# A minibinder on a tetratricopeptide repeat protein

The target is a tetratricopeptide repeat protein, or possibly one domain of it. Its binding site is a mostly helical surface that mixes hydrophobic and charged side chains. An 81-residue minibinder is modelled against it, making contact through its third and fourth helices.

Target sequence: MADSIESFVASRAHVLVRFSRWEEILKLKIPTDRQTYSATTAIVLYTRGLAFAALGRVEEVEQAQFEFEQARVAVPSTRLNSIPCKEEDVLRVASAMLAGELEYRRGNIERSFSLLREAIRREDGLAYSDPPPWMQPVRHALGGLLLEQGRVEEAESLFKEDLGFALDYPRRRAKLNNVWGLHGLLECFNRLGKTAEAAFIQPAHDIALASADVPVKASCYCRVSAVRERSCCT

Starting binder sequence: SPPGLEETLEDMRSMLERHVDDQDLVDENIDFIRDVLENSEDGTQELFGPILPFLMKNGVSAFDVSDEAYDILSEFVRRRN

The two are predicted to dock like this:
Amino acid sequence: MADSIESFVASRAHVLVRFSRWEEILKLKIPTDRQTYSATTAIVLYTRGLAFAALGRVEEVEQAQFEFEQARVAVPSTRLNSIPCKEEDVLRVASAMLAGELEYRRGNIERSFSLLREAIRREDGLAYSDPPPWMQPVRHALGGLLLEQGRVEEAESLFKEDLGFALDYPRRRAKLNNVWGLHGLLECFNRLGKTAEAAFIQPAHDIALASADVPVKASCYCRVSAVRERSCCT
Amino acid sequence: SPPGLEETLEDMRSMLERHVDDQDLVDENIDFIRDVLENSEDGTQELFGPILPFLMKNGVSAFDVSDEAYDILSEFVRRRN
Repeated sequence: MADSIESFVASRAHVLVRFSRWEEILKLKIPTDRQTYSATTAIVLYTRGLAFAALGRVEEVEQAQFEFEQARVAVPSTRLNSIPCKEEDVLRVASAMLAGELEYRRGNIERSFSLLREAIRREDGLAYSDPPPWMQPVRHALGGLLLEQGRVEEAESLFKEDLGFALDYPRRRAKLNNVWGLHGLLECFNRLGKTAEAAFIQPAHDIALASADVPVKASCYCRVSAVRERSCCT
Repeated sequence: SPPGLEETLEDMRSMLERHVDDQDLVDENIDFIRDVLENSEDGTQELFGPILPFLMKNGVSAFDVSDEAYDILSEFVRRRN
């Protein structure tokens, strides 16, 4: 019973992050009994931290990070997210992701990218499940931020891995036909002048976009949020 | 003096020295941790609550230390009980 309720709250929080619904995330209720619902508390605080980062509110990211870490360490090591994936391992991905986003907003770009690559390592180390236990591919976030910093070839490599084009990345972990990954790779090809490659993936992108039934403006919520923050008067 | 206090402070110092080069900051953090541990019979979570934000205020990354600090405090609480 409690697991079903926690799964629903966590899923909603992740969807809100995916679609950059920052104000709605900040309205999510944190459980009164943080000890019993420590996993839900951690996920909501994680998404709150991401929302503050996207809005440029660095001190509030730091506060959310502290509360997130407090909730995360309270999650029992026996708690499963999915069989056989442990909740603590999923939250360790969230920990690295949040730290990486914080450092990016602090202007510590290289430390941010190092932390996000650690988040990728942790995500790749999660026990396989279908659907994946972590709903926010870190490669989409890091790829988006690399593109924002003009490091287009590095971003291309990440999106190719994500979409299953890399030989040394397990195909069952690849996110085939993911509209956000396809959008990111398409941006890489266009900025690199790789018109043949862009044309090759364009149909898959268009099909995935049509199936998504929502607007997709960037590979990652963090790109969209940075643009929105700087365009506060539009 | 609570059982295992000095061992716990040695573990905390070792952890902090891997992440902080400034020995004055390490000493300040250790003095604060000692004060918290000496004046509380709280469990691990309640001890962790005031300690982590103090470290963060002094420039220690929560990401770098949260797991190890929590484990050190858990061992302290176990020995006390």

Every structure and outcome here is a computational prediction, untested by experiment. Each variant is made from, and compared with, the best design up to that point, called the parent sequence. All substitutions are in the binder.

## The contact face of helices 3 and 4

Q: Is p.Gln45Glu/p.Leu52Arg/p.Phe63Tyr predicted to weaken binding?

A: Yes, greatly, and the parent sequence stays. In the parent, Gln45 on helix 3 hydrogen-bonds to the backbone of target Gln70, and Leu52 rests against target Phe66. On helix 4, Phe63 lies on a patch formed by the target's Ser95, Ala96, Ala99, Leu115 and Arg122. The variant has no reliable bound structure, so its contacts are unknown. Glutamate lacks glutamine's hydrogen-bond donor, and arginine brings charge to a hydrophobic contact. Either could be costly, but this variant cannot single out a cause.

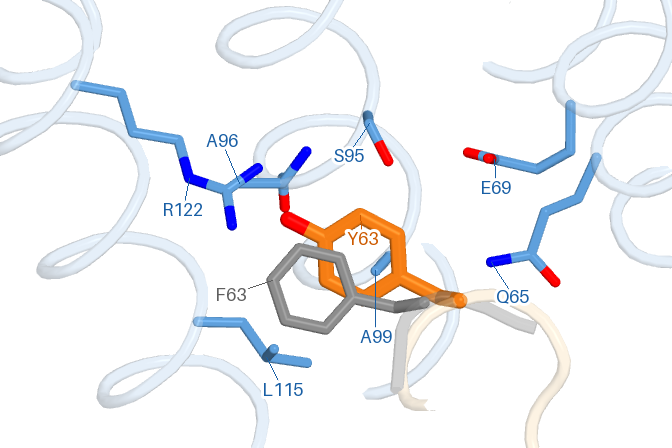
The p.Phe63Tyr substitution is laid onto the parent's pose near target Ala96, Leu115 and Arg122, with the old side chain gray, the new one orange and target residues blue. Each close-up shows one of several predicted models, with close polar atoms joined by dashes; only those that persist from model to model count as bonds in the text.

Q: Does the p.Phe48Ile/p.Leu52Phe/p.Asp64Gly variant bind more tightly than the parent sequence in the model?

A: No, far less tightly, and it is set aside. The parent's Phe48, on helix 3, lies against target Gln70 and Val73, while Leu52 meets target Phe66. Asp64 on helix 4 forms a salt bridge with target Arg111. The variant cannot be placed with confidence. Glycine cannot make that salt bridge, and the other changes reshape the hydrophobic face, so the loss may be shared.

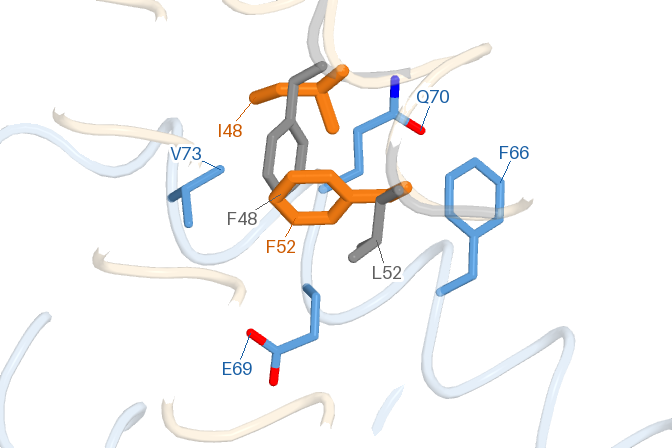
The p.Phe48Ile/p.Leu52Phe substitutions are laid onto the parent's pose beside target Phe66, Gln70 and Val73.

Q: Could you tell me whether p.Phe48Pro/p.Gly49Leu/p.Asp67Glu weakens or strengthens the binder's predicted grip?

A: It weakens it sharply, so the parent is kept. The substitutions remove the Phe48 ring and enlarge neighbouring Gly49, which only grazes target Phe66 and Gln70. They also lengthen Asp67, the helix 4 partner of target Arg72 and Arg92. No dependable pose emerges. Proline may distort helix 3, leucine may crowd the interface, and glutamate may put the right charge in the wrong place.

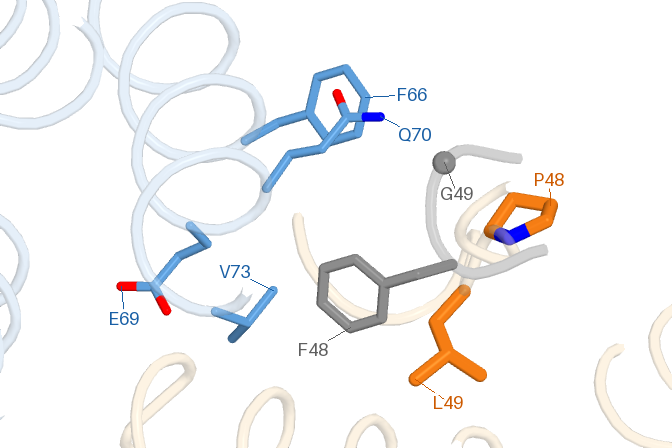
The p.Phe48Pro/p.Gly49Leu substitutions are superimposed on the parent's pose near target Phe66, Gln70 and Val73.

## Along helix 4

Q: Is p.Ala62His/p.Phe63Glu/p.Tyr70Ile expected to weaken binding?

A: Yes, severely, and it is not carried forward. In the parent, Ala62 sits against target Gln65, Phe63 covers the patch around target Ala96, and Tyr70 leans on target Val73. The variant's position on the target is uncertain. A carboxylate is a poor chemical match for alanine and leucine side chains, making Glu63 a plausible cause, although the other substitutions may contribute.

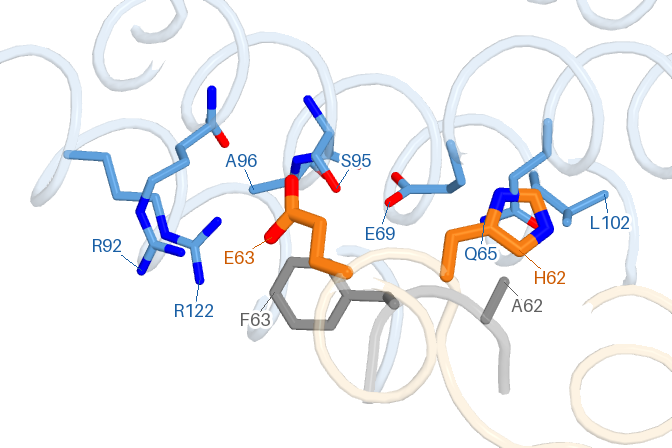
The p.Ala62His/p.Phe63Glu substitutions are laid onto the parent's pose near target Gln65, Glu69, Ala96 and Arg122.

Q: Is the p.Ile72Leu variant predicted to bind more tightly than the parent sequence?

A: No, about as tightly, and the parent stays. Position 72 is on helix 4, but neither isoleucine nor leucine makes a lasting contact with the target. Exchanging similar hydrophobic side chains away from the interface probably leaves the contact face much as it was.

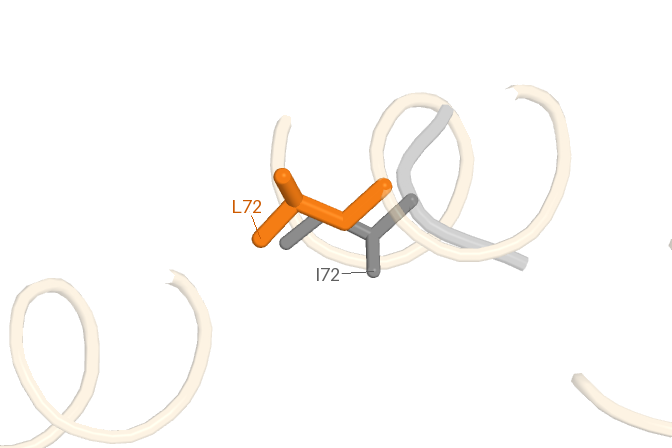
The p.Ile72Leu substitution is shown with no target residue close enough to be drawn.

## The aromatic contacts at positions 52 and 63

Q: Would you say that p.Leu52Tyr weakens or strengthens the modelled grip?

A: It strengthens it, and this variant becomes the parent sequence. Leu52 rests only on target Phe66. Tyr52 keeps that contact, reaches target Gln70, and hydrogen-bonds to the Phe66 backbone. A ring tipped with a hydroxyl seems to suit a spot where hydrophobic surface lies beside an available backbone group.

Other contacts shift too. Binder Gln45 gives up its bond to the target's Gln70 backbone, instead bonding to target Gln35 and resting on target Ala74. Binder Ala62 now also meets target Glu69. Part of the gain may come from this resettling.

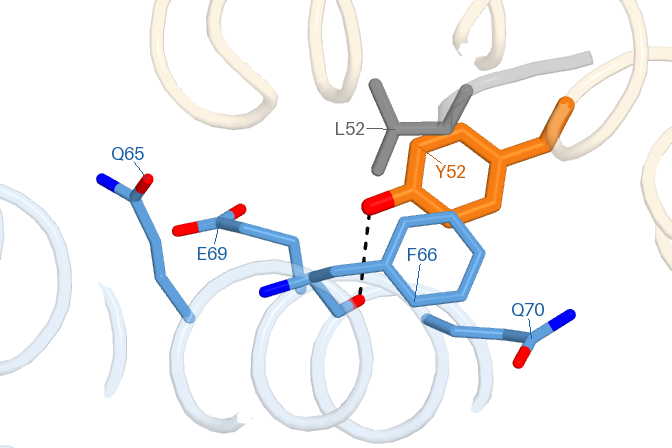
The p.Leu52Tyr substitution is shown with target Gln65, Phe66, Glu69 and Gln70.

Q: Does p.Phe63Gly weaken binding in the model?

A: Yes, by a wide margin, so Phe63 stays. In this parent its ring covers the target's Ser95, Ala96, Ala99 and Leu115. Glycine has no side chain to cover them, and the complex is no longer confidently predicted. Because this substitution stands alone, it suggests that position 63 is an anchor, though glycine may also loosen helix 4.

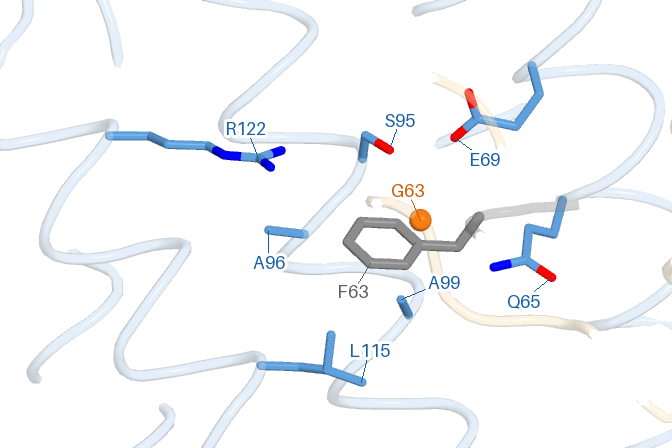
The p.Phe63Gly substitution is shown near target Ser95, Ala96, Ala99 and Leu115.

## Around the target's Gln65, Phe66 and Glu69

Q: Is the p.Ser61Ala variant expected to bind more tightly than the parent sequence?

A: No, much less tightly, and serine is retained. Ser61 lies in the loop before helix 4 and only brushes target Gln65, yet the variant has no trustworthy pose. The contacts do not explain so large a loss. Serine often caps the start of a helix through its hydroxyl, so a role in the binder's own structure is possible.

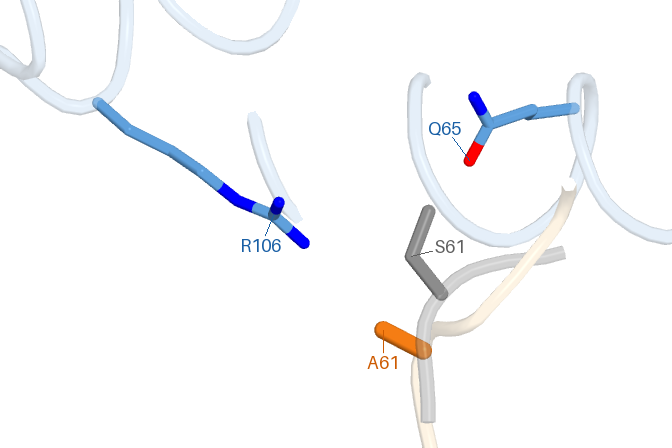
The p.Ser61Ala substitution is laid onto the parent's pose near target Gln65 and Arg106.

Q: Can you tell me whether p.Ala62Gly weakens or strengthens the predicted grip?

A: It weakens it greatly, and the parent is unchanged. The methyl group of Ala62, early in helix 4, nestles against target Gln65 and Glu69. With glycine, the model finds no convincing placement. Losing the methyl may both leave a gap and make the helix more flexible.

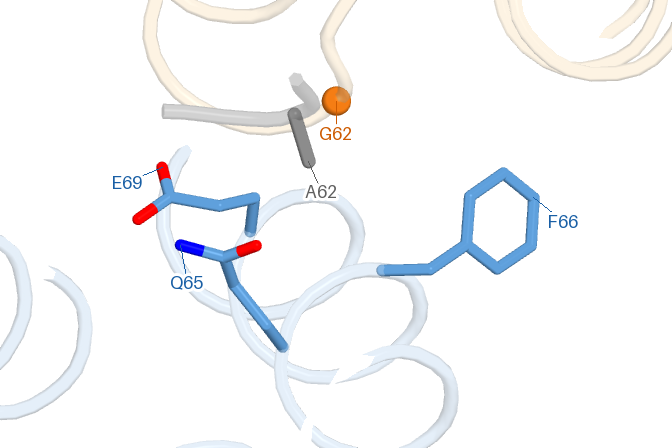
The p.Ala62Gly substitution is superimposed on the parent's pose beside target Gln65, Phe66 and Glu69.

Q: Is p.Ala62Lys predicted to weaken binding?

A: Yes, heavily, so alanine stays. Lysine might in principle pair with target Glu69, but no reliable pose supports that. Its long side chain may not fit where alanine meets target Gln65 and Glu69. With both a smaller and a larger residue faring poorly, position 62 appears to need a close match in size.

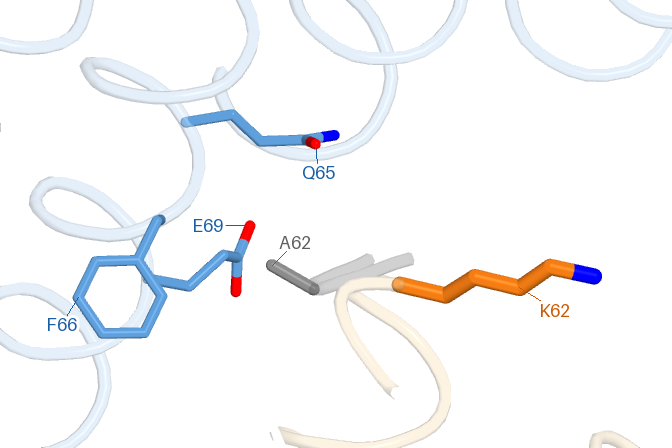
The p.Ala62Lys substitution is laid onto the parent's pose beside target Gln65, Phe66 and Glu69.

Q: Does the p.Ser66Lys variant bind more tightly than the parent sequence in the model?

A: No, far less tightly, and it is dropped. Binder Ser66 on helix 4 sits against target Glu69 and hydrogen-bonds to it. Lysine offers the complementary charge, yet the bound arrangement becomes uncertain. The likely lesson is that opposite charges help only when there is room to pair them. Nearby target Arg72 could also repel lysine.

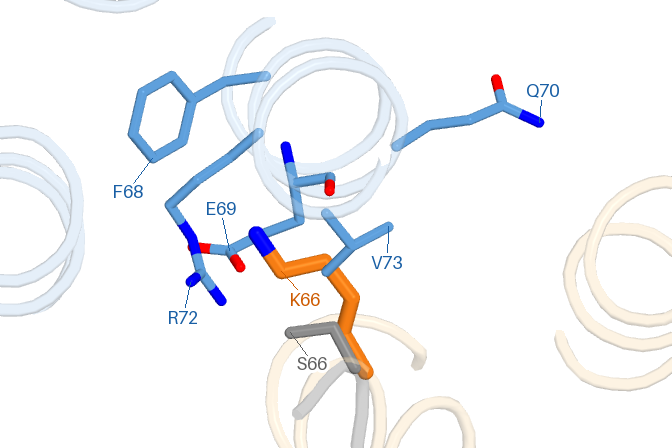
The p.Ser66Lys substitution is laid onto the parent's pose near target Glu69, Arg72 and Val73.

Q: Could you advise whether p.Pro53Lys weakens or strengthens the computed grip?

A: It weakens it drastically, and proline is kept. In this parent, Pro53 on helix 3 makes only glancing contact with target Phe66, and the variant has no dependable pose. So light a contact hardly explains the outcome. Proline may shape the helix in a way that positions its neighbours, or a long charged side chain may be unwelcome beside the target's ring.

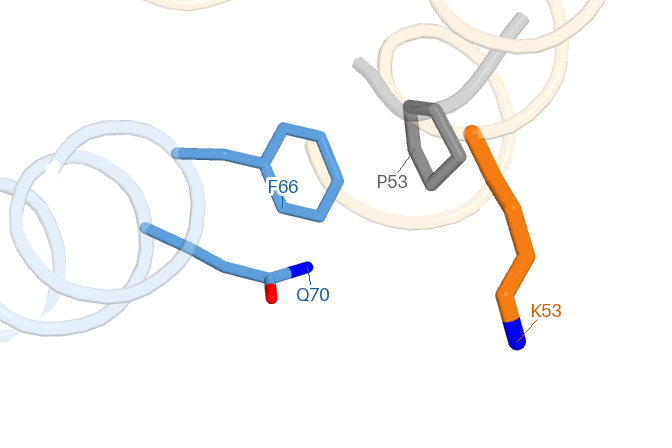
The p.Pro53Lys substitution is superimposed on the parent's pose near target Phe66 and Gln70.

## The salt bridges and their neighbours

Q: Is p.Met56Gln/p.Asp64Glu/p.Tyr70Leu expected to weaken binding?

A: Yes, very much, and the parent stays. Met56 on helix 3 lies against target Phe66, Asp64 pairs with target Arg111, and Tyr70 rests on target Val73. None of these contacts can be followed into the variant, whose placement is unreliable. Glutamine is more polar than methionine, glutamate is longer than aspartate, and leucine lacks tyrosine's flat ring. Modest mismatches may add up, or one may dominate.

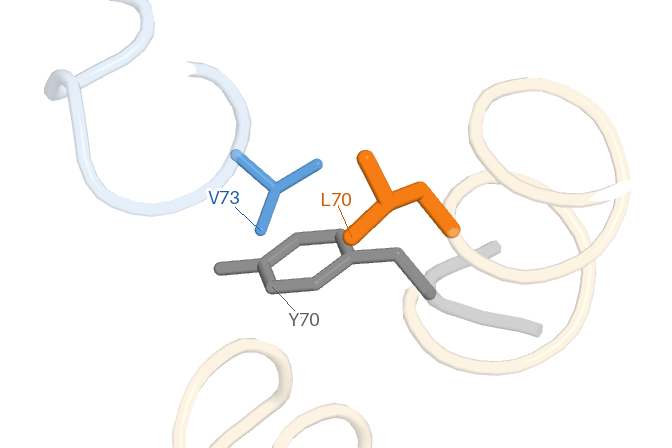
The p.Tyr70Leu substitution is shown beside target Val73.

Q: Is the p.Gln45Lys/p.Ala62Leu/p.Asp67Tyr variant predicted to bind more tightly than the parent sequence?

A: No, far less tightly, so it too is set aside. In this parent, Gln45 hydrogen-bonds to target Gln35 and the backbone of target Ala74. Ala62 fits against target Gln65 and Glu69, and Asp67 forms salt bridges with target Arg72 and Arg92. The variant yields no credible pose. Tyrosine removes the charge facing those arginines, and leucine adds bulk at a seemingly tight position, but their effects cannot be separated from that of Lys45.

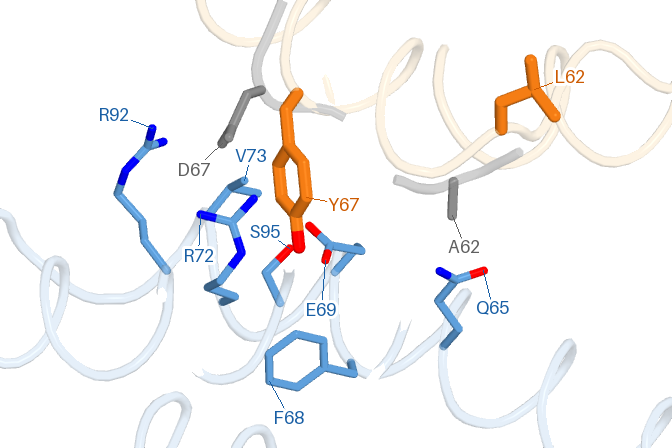
The p.Ala62Leu/p.Asp67Tyr substitutions are laid onto the parent's pose near target Gln65, Glu69, Arg72 and Arg92.

## Position 63 and the middle of helix 3

Q: Would you say that p.Phe63Tyr on its own weakens or strengthens the predicted grip?

A: It strengthens it, and this variant, carrying Tyr52 and Tyr63, is the new parent sequence. Tyrosine keeps phenylalanine's contacts with the target's Ser95, Ala96, Ala99 and Leu115, and adds a hydrogen bond to target Arg122. The ring still covers the patch, while the hydroxyl presumably satisfies its polar rim. This substitution also appears in the first variant, whose poor result now seems more likely to stem from Glu45 or Arg52, although the parents differ.

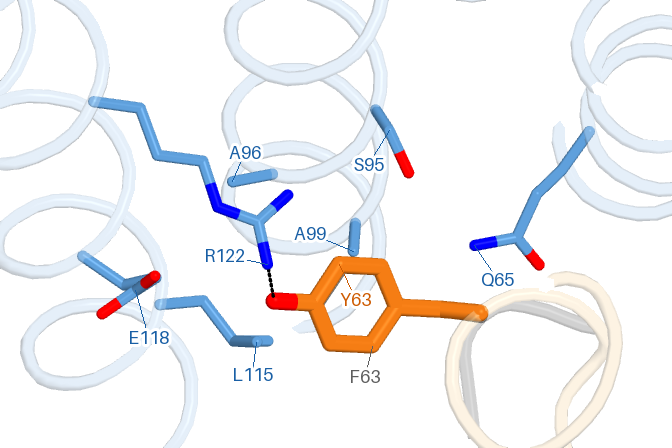
The p.Phe63Tyr substitution is shown with target Ser95, Ala96, Ala99, Leu115 and Arg122.

Q: Does p.Pro53Met/p.Tyr63Val/p.Tyr70Leu weaken binding in the model?

A: Yes, greatly, and the parent is retained. Here Pro53 rests on target Phe66, Tyr63 covers its patch and bonds to target Arg122, and Tyr70 meets target Val73. The variant cannot be positioned reliably. Valine is probably too short for the patch and cannot make the hydrogen bond, which fits the glycine result at position 63. The other substitutions may add to the loss.

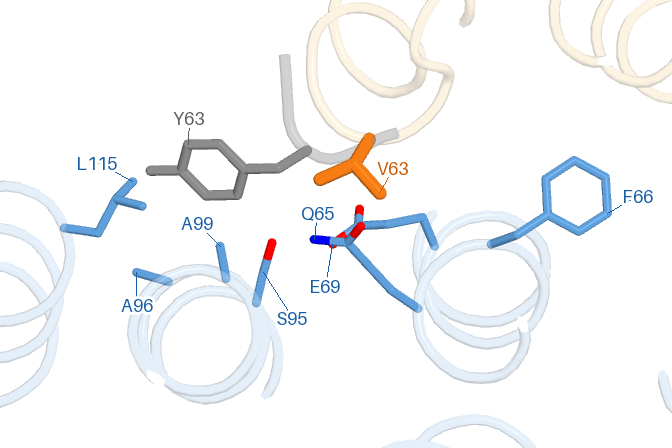
The p.Tyr63Val substitution is laid onto the parent's pose near target Ser95, Ala96, Ala99 and Leu115.

Q: Is the p.Pro53Arg variant expected to bind more tightly than the parent sequence?

A: No, much less tightly, and Pro53 stays. Arginine can stack on aromatic rings, but no well-defined pose shows it taking over proline's contact with target Phe66. Every variant that replaces this proline fares poorly, including the one with uncharged methionine, so its compact shape or backbone constraint may matter as well as its lack of charge.

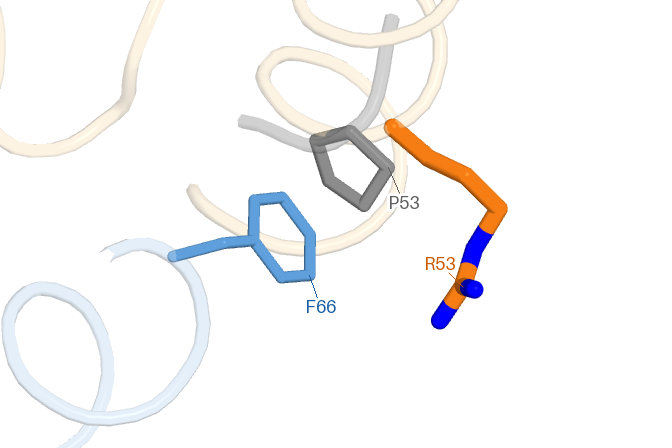
The p.Pro53Arg substitution is superimposed on the parent's pose beside target Phe66.

Q: Could you tell me whether p.Pro50Lys/p.Tyr52Leu/p.Phe54Tyr weakens or strengthens the modelled grip?

A: It strengthens it greatly, and all three substitutions are carried forward. Positions 50 and 54 on helix 3 make no lasting target contact before or after. Restored Leu52 still rests on target Phe66, but loses tyrosine's backbone hydrogen bond and its contact with target Gln70. Binder Gln45 leaves target Ala74 and returns to target Gln70, bonding through both its backbone and its side chain. Binder Ala62 loses contact with target Glu69, and binder Ser66 no longer hydrogen-bonds to it.

These contacts do not readily explain the large gain. Replacing Pro50 may steady helix 3, and Tyr54 may alter the binder's own packing, but no substitution can be credited individually. Since Tyr52 helps in an earlier parent, the preferred residue there may depend on its neighbours.

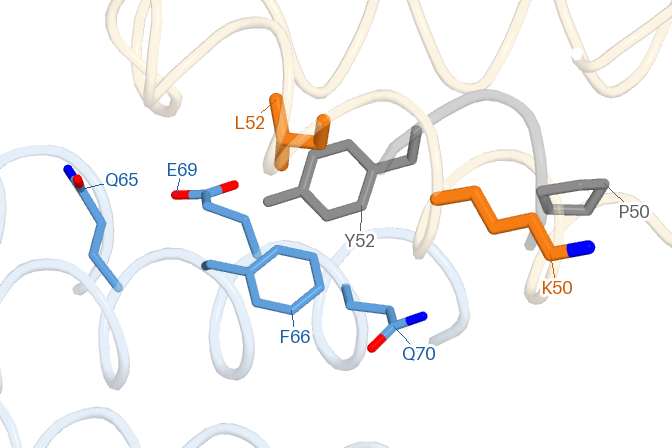
The p.Pro50Lys/p.Tyr52Leu substitutions are shown with target Gln65, Phe66, Glu69 and Gln70.

## What this target wants from a binder

That last variant is the best design overall. It differs from the start by p.Pro50Lys/p.Phe54Tyr/p.Phe63Tyr and is predicted to bind far better, with a confidently modelled interface.

Final binder sequence: SPPGLEETLEDMRSMLERHVDDQDLVDENIDFIRDVLENSEDGTQELFGKILPYLMKNGVSAYDVSDEAYDILSEFVRRRN

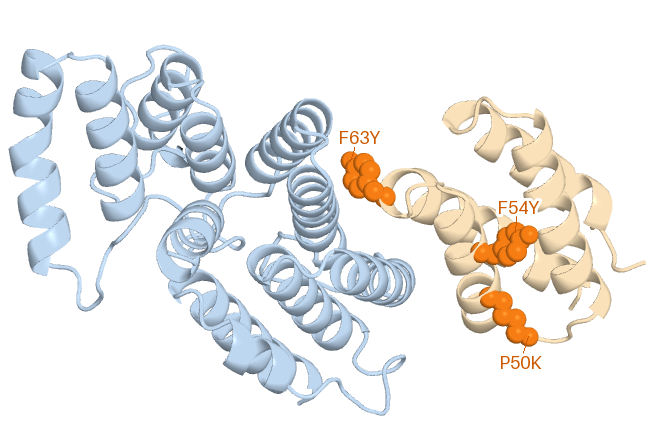
The final complex has the target in pale blue, the binder in pale orange, and the side chains that differ from the start as orange spheres.

The predictions favor an aromatic anchor at binder position 63, preferably tyrosine, which covers the target's Ala96, Ala99 and Leu115 and bonds to its Arg122. They favor small residues facing target Gln65 and Glu69, namely Ala62 and Ser66, with Ser61 in the preceding loop. Around target Phe66 they favor Pro53 and an uncharged residue at position 52, either leucine or tyrosine depending on context. Lys50 and Tyr54 are favored together with Leu52, although neither has a steady target contact.

The rest of the interface is tested only in combinations, so the evidence is weaker. Binder Gln45 bonds to target Gln70, while Phe48, Met56 and Tyr70 supply hydrophobic contact around the target's Phe66 and Val73. Binder Asp64 and Asp67 pair with target Arg111 and Arg72, respectively.

The predictions argue against removing the ring at position 63, resizing Ala62, losing the Ser61 hydroxyl, or placing long, positively charged side chains at binder positions 53, 62 or 66, even where a target glutamate lies close by.